Nanobody variants against a STAS/SEC14 domain-containing protein

Let's begin with the surface that the binder covered. It lay on a STAS/SEC14 domain-containing protein from Gammaproteobacteria, where a helix bearing acidic and hydrophobic side chains ran beside the end of another helix and the loop that followed it. The binder was a nanobody.

Target sequence: MSFEQHGTYHLWCVDSVLYAELLGTWNKEAALNFSRDFKALAGQFNAPWAHLVYLEEWGLCTPDVIEVIQSLVEWCIENDLRRAAQIYSKSGLKEAFLGRMVVEEFGNFKRAVFDDPINAANWLNQQGFNASTHKPHEM

Starting nanobody: QLQLVESGGGLVQAGGSMRLSCAASGTDRLPAMGWHRQAPGKQRELVAKISLLTPYYDDSVKGRFTISRDNTKNTVYLQMNSLKVEDTAVYYCAALRRKDEPPDYWGQGTQVTVSS

Every structure and outcome here was a computer prediction, and none was measured. Numbering is sequential along each chain and follows no antibody scheme.

At the start, the nanobody's CDR2 loop lay across the target's Q70, V73, E74 and I77 and reached its V102, V103 and F106. CDR1 also met target F106, while CDR3 approached target E74. Each round was made from, and compared with, the best design so far, which I'll call the baseline.

1. R29V+L30F+S51Y was predicted to weaken binding. In CDR1, R29 had hydrogen-bonded to the backbone of target I77 and rested against target F106, which the binder's L30 only grazed. In CDR2, S51 had hydrogen-bonded to target E74. The variant could not be placed reliably, so its contacts were unknown. Valine's inability to make a side-chain hydrogen bond may have mattered, as may the added aromatic bulk.

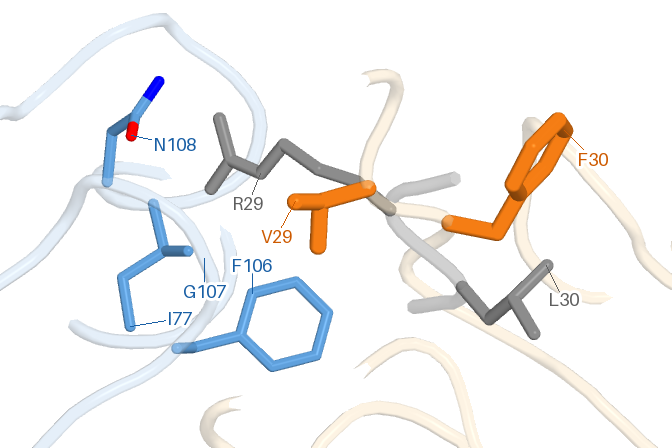
R29V+L30F near target I77, F106, G107 and N108, with old side chains in gray, new ones in orange and target residues in blue. Dashes in these pictures mark polar contacts in a single prediction; the text counts only contacts that most of the models share.

2. With P55T+R97K, computed binding went up sharply, and both mutations entered the baseline. Position 55 in CDR2 had no lasting target contact before or after, and K97 in CDR3 merely brushed target E78, so their own contacts did not explain the gain. Elsewhere, the binder's P31 settled against target F106, and its L52 gained a backbone hydrogen bond to target E74 and contact with target V103. The binder's R29 lost its hydrogen bond, and the framework let go of target E105 and F106. Perhaps the loops had reseated.

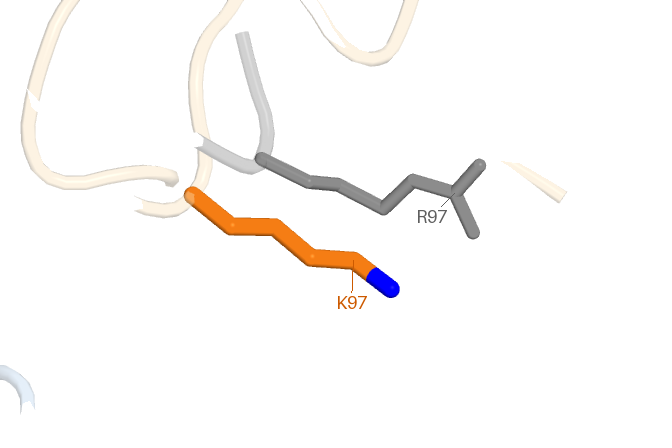
R97K, with no target residue close enough to be drawn.

3. L30Y+L53W made the modelled interaction much weaker. While the binder's L30 had hardly reached the target, its L53 had nestled among target Q70, V73, E74, M101 and V103, with its backbone hydrogen-bonded to E74. No dependable pose emerged. Tryptophan may have been a poor shape for that partly hydrophobic pocket.

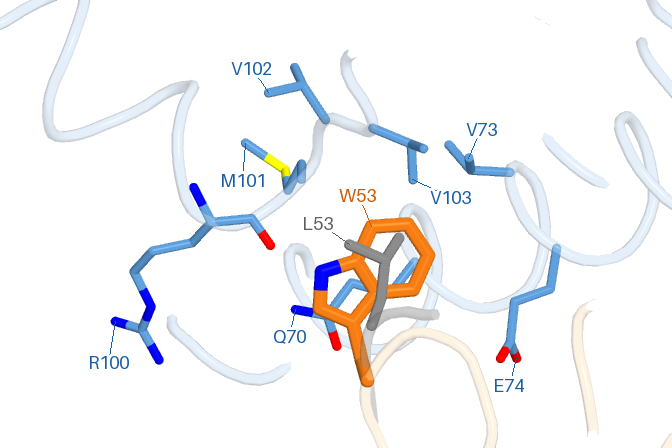
L53W among target Q70, V73, E74, M101 and V103.

4. S51H+L53Y+K99H was computed to be strongly unfavorable. All the original residues had engaged target E74: S51 by a hydrogen bond, L53 through packing and its backbone, and CDR3's K99 by a salt bridge. The new complex was too uncertain to read. Histidine is mostly uncharged at neutral pH, so it probably made a poor substitute for lysine, though the other mutations could have contributed.

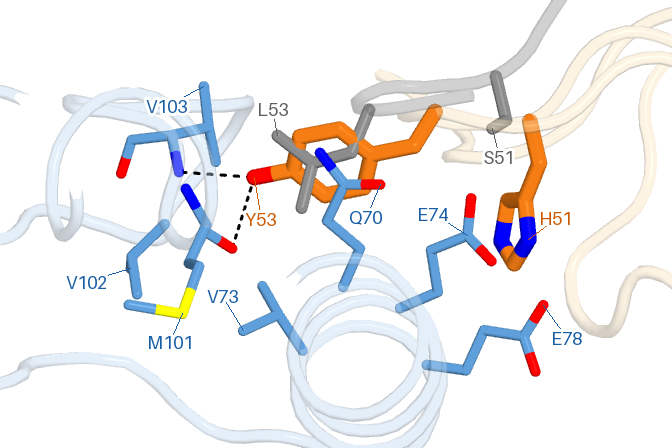
L53Y+S51H near target Q70, V73, E74, E78, M101 and V103.

5. Computed binding went down steeply with R98H+K99F. In CDR3, R98 had lain against target E78 and hydrogen-bonded to target N79, whereas H98 bonded to E78 instead. F99 held no stable contact, giving up lysine's salt bridge to target E74 and its backbone bond to E78. The binder's L52 also lost its backbone bond. Removing positive charge opposite an acidic helix was a plausible cause.

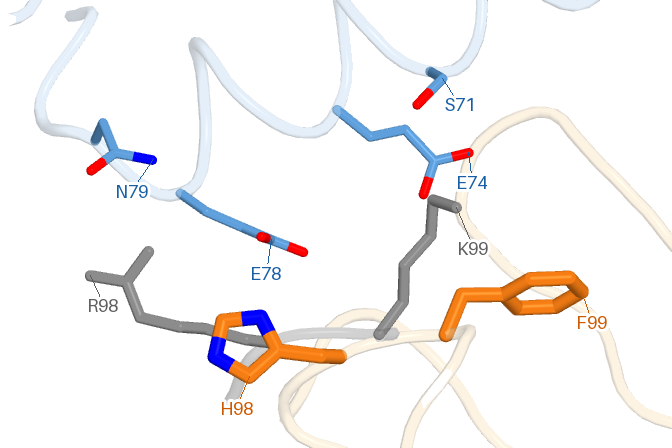
K99F+R98H facing target S71, E74, E78 and N79.

6. The modelled interaction got weaker with K97R+R98Y. Either residue at binder position 97 only skimmed target E78. Y98 still leaned on that glutamate but lacked the hydrogen bond to target N79, and the binder's L52 stopped packing against target E74. The lost bond and charge may have hurt, but this round also reversed a mutation from round 2.

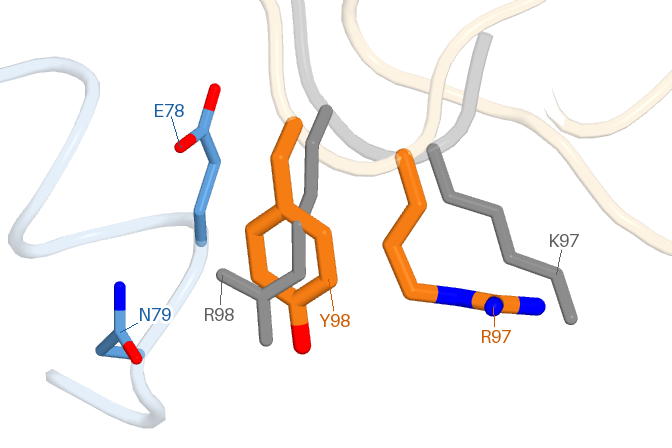
R98Y+K97R beside target E78 and N79.

7. L30Y+T54N left computed binding about level, and the baseline stayed. The binder's Y30 grazed target F106 just as leucine had. In CDR2, N54 exchanged threonine's packing against target Q70 for a hydrogen bond, and the binder's K99 gained one to the backbone of target S71. Extra hydrogen bonds may have brought little because polar groups must give up water to form them.

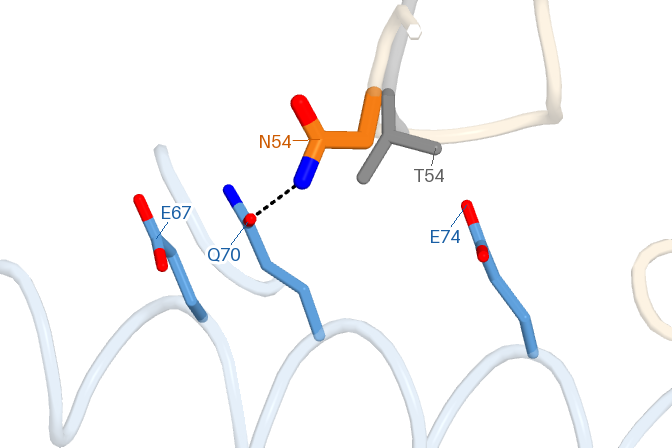
T54N near target E67, Q70 and E74.

8. L53N+K99I was predicted to weaken binding greatly. It put a polar amide where the binder's leucine had met target V73, M101 and V103, and a hydrocarbon where its lysine had paired with target E74. No trustworthy pose resulted, but the chemistry looked mismatched at both sites.

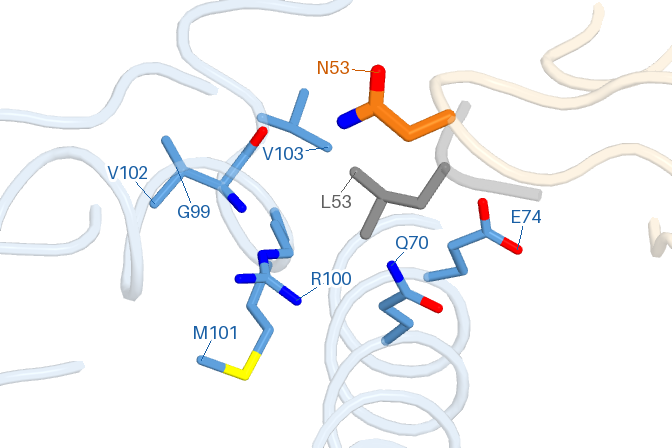
L53N, laid onto the earlier design's pose, near target Q70, E74, M101 and V103.

9. For L53K+R98N, computed binding again went far down. With the placement uncertain, only the old contacts offered clues. Lysine at binder position 53 would have brought a charge among hydrophobic neighbors, while the shorter, neutral asparagine at 98 might not have spanned target E78 and N79.

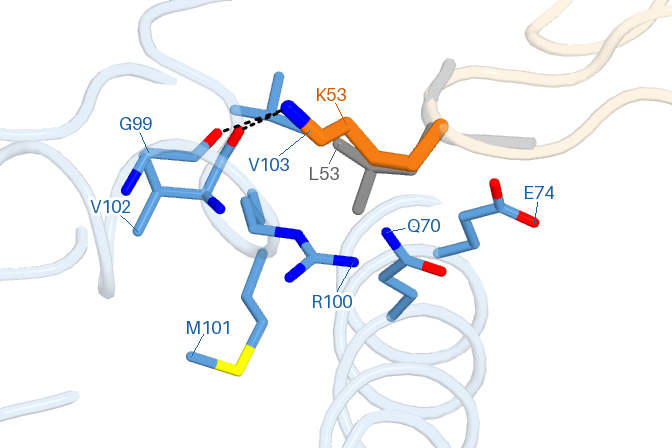
L53K near target Q70, E74, R100, M101 and V103.

10. S51L+R98K was predicted to strengthen binding and became the baseline. The binder's L51 traded serine's hydrogen bond to target E74 for packing, while K98 kept the positive charge and the contacts with target E78 and N79. The binder's T54 now packed against and hydrogen-bonded to E74, and its K99 bonded to the backbone of target S71. Its L52, however, lost hold of target E74 and V103. The gain could have come from either mutation or both.

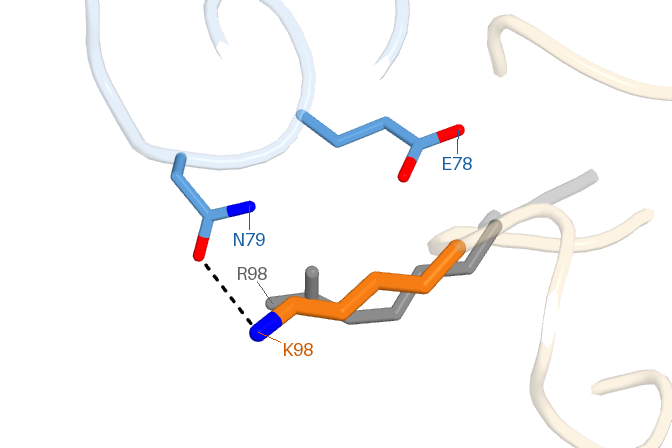
R98K beside target E78 and N79.

11. With L52Y+L53Q, the modelled interaction became far weaker. These neighboring CDR2 leucines had covered the target's hydrophobic patch, L52 against I77 and F106, and L53 in its pocket. The variant had no reliable pose. More polar side chains of different shape probably suited that patch less well.

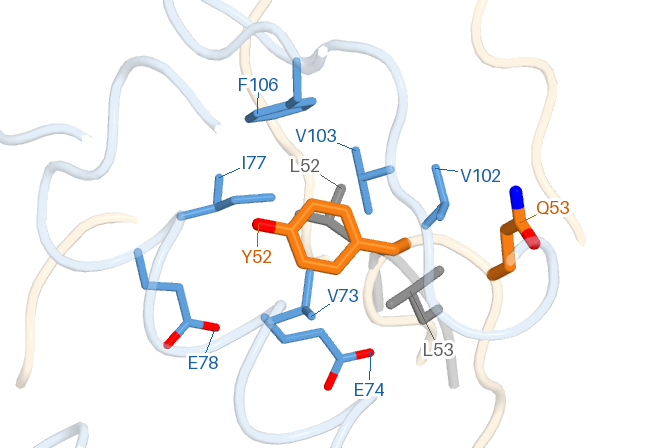
L52Y+L53Q, laid onto the earlier design's pose, near target V73, E74, I77, V103 and F106.

12. L30Y+L51G+L96A was computed to be favorable, and all three mutations were carried forward. Their own contacts explained little: Y30 still skimmed target F106, G51 scarcely reached target E74 where leucine had packed, and position 96 in CDR3 remained without a lasting contact. However, the binder's L52 regained its backbone bond to E74 and its contact with target V103, and its P31 met target E78. Its K99 lost hydrogen bonding to target S71 and packing against E78. Smaller side chains at 51 and 96 may have let the loops settle differently.

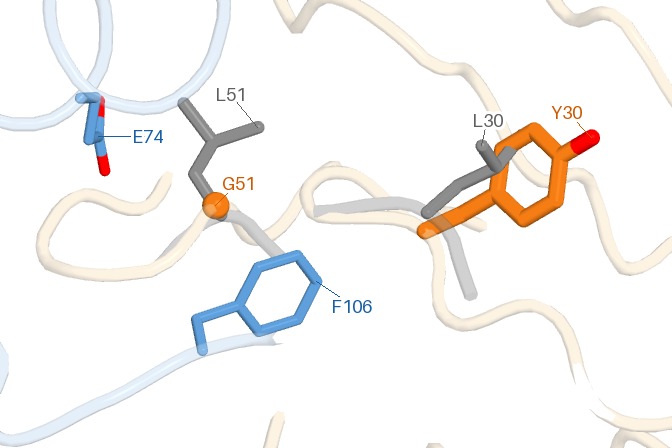
L51G+L30Y with target E74 and F106.

13. L53H+K97D sent computed binding sharply down. The binder's H53 kept the backbone bond to target E74 and added hydrogen bonds to the backbones of target M101 and V102, but lost contact with target V73. D97 only brushed target E78, as lysine had, yet placed a negative charge near it. Poorer hydrophobic packing, charge repulsion or both could have been responsible.

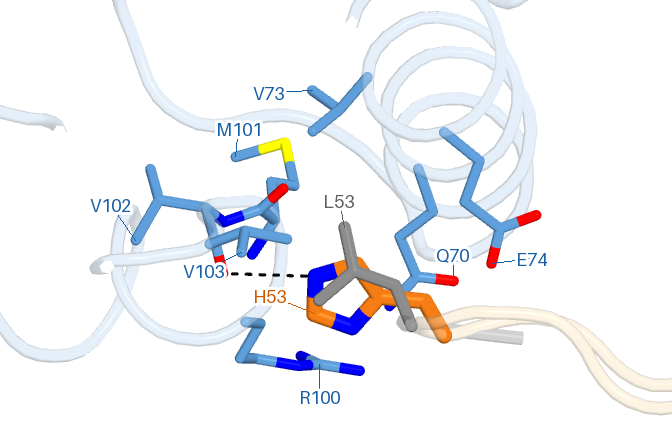
L53H among target Q70, V73, E74, M101, V102 and V103.

14. R29W+L53F was predicted to weaken binding substantially. The binder's W29 kept arginine's contact with target F106 and added G107, while F53 retained all of leucine's partners and added target V102. The framework's N71 reached F106 too, but the binder's T54 no longer packed against target Q70 and E74. The rings may have nudged CDR2 out of position, so touching more of the target did not guarantee a better fit.

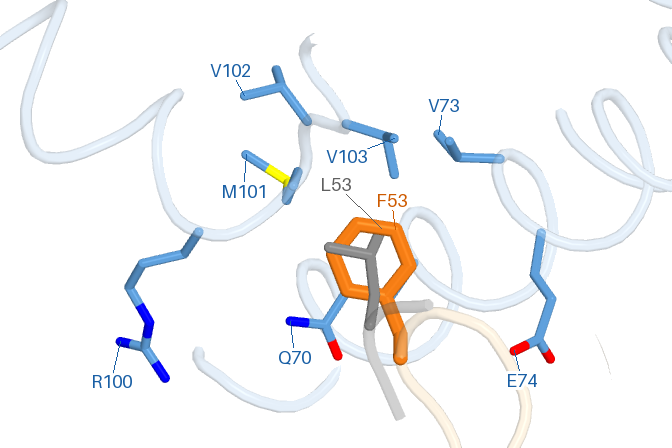
L53F among target Q70, V73, E74, M101, V102 and V103.

15. K98R+K99R was computed to be unfavorable. The binder's R98 stayed against target E78 without lysine's hydrogen bond to target N79. R99 preserved the salt bridge to target E74 and added contacts with target S71. The missing N79 bond may have mattered, but arginine at 98 had made it in earlier baselines, so any difficulty probably depended on its surroundings.

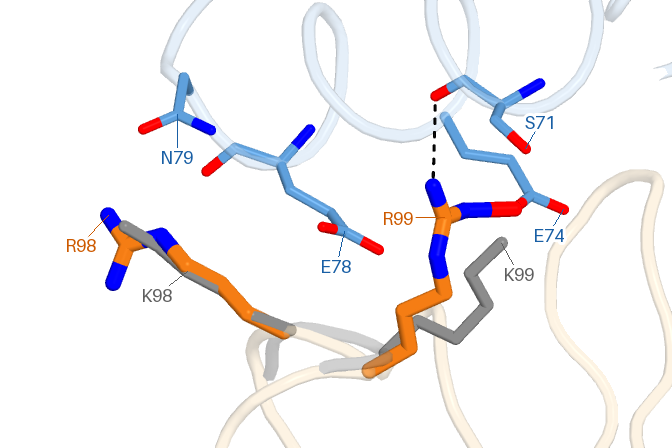
K99R+K98R facing target S71, E74, E78 and N79.

16. The modelled interaction got much weaker with L53Q+K98S. The binder's Q53 remained in the pocket but, like histidine, lost target V73. S98 hydrogen-bonded to target E78, giving up lysine's packing there, its bond to target N79 and its charge. Losses at either position could have accounted for the drop.

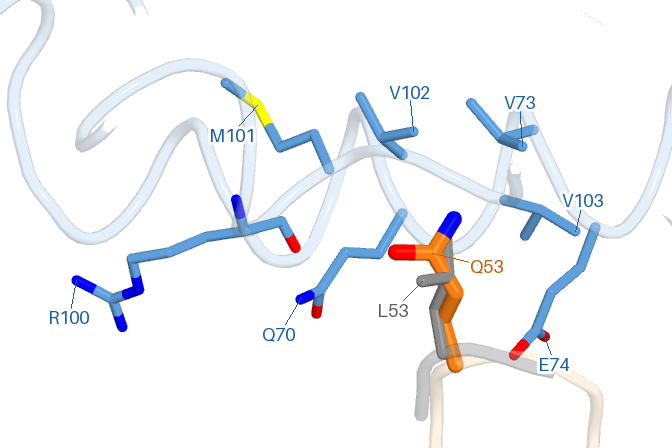
L53Q among target Q70, V73, E74, M101 and V103.

The best design overall was the baseline from round 12, which differed from the start by L30Y+S51G+P55T+L96A+R97K+R98K. Its predicted binding was far stronger than the starting design's, and its interface was modelled with confidence.

Final nanobody: QLQLVESGGGLVQAGGSMRLSCAASGTDRYPAMGWHRQAPGKQRELVAKIGLLTTYYDDSVKGRFTISRDNTKNTVYLQMNSLKVEDTAVYYCAAAKKKDEPPDYWGQGTQVTVSS

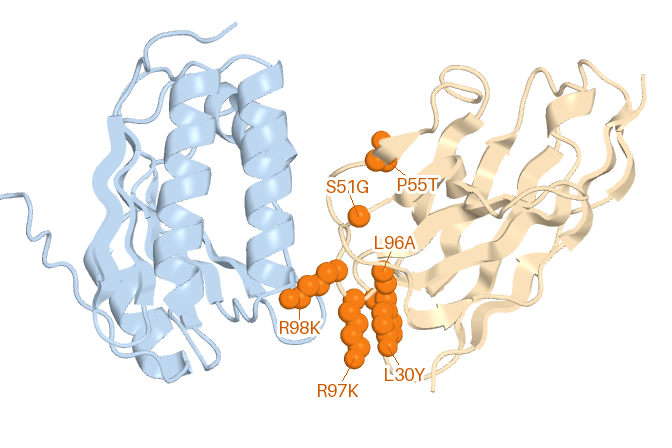
The whole final complex, with the target in pale blue, the binder in pale orange and side chains that differ from the start as orange spheres.

So what did this target want from a binder? The predictions favored a CDR2 with leucines at 52 and 53, covering target V73, I77, M101, V103 and F106, and with the backbone from 52 to 54 hydrogen-bonded to target E74. Threonine at 54 added packing and a further bond there. In CDR3 they favored lysines, K98 against target E78 and N79, and K99 in a salt bridge with E74. In CDR1, R29 and P31 covered target F106. The favored combination also included Y30, G51, T55, A96 and K97, which had little direct contact and whose individual effects were never separated.

As for what to avoid, every variant with an aromatic, polar or charged replacement for L53 had much weaker predicted binding, although each carried another mutation too. With the same caution, the predictions disfavored rings at 51 and loss of positive charge from 97 to 99. They favored compact aliphatic side chains on the hydrophobic patch, with lysines alongside to meet the acidic helix.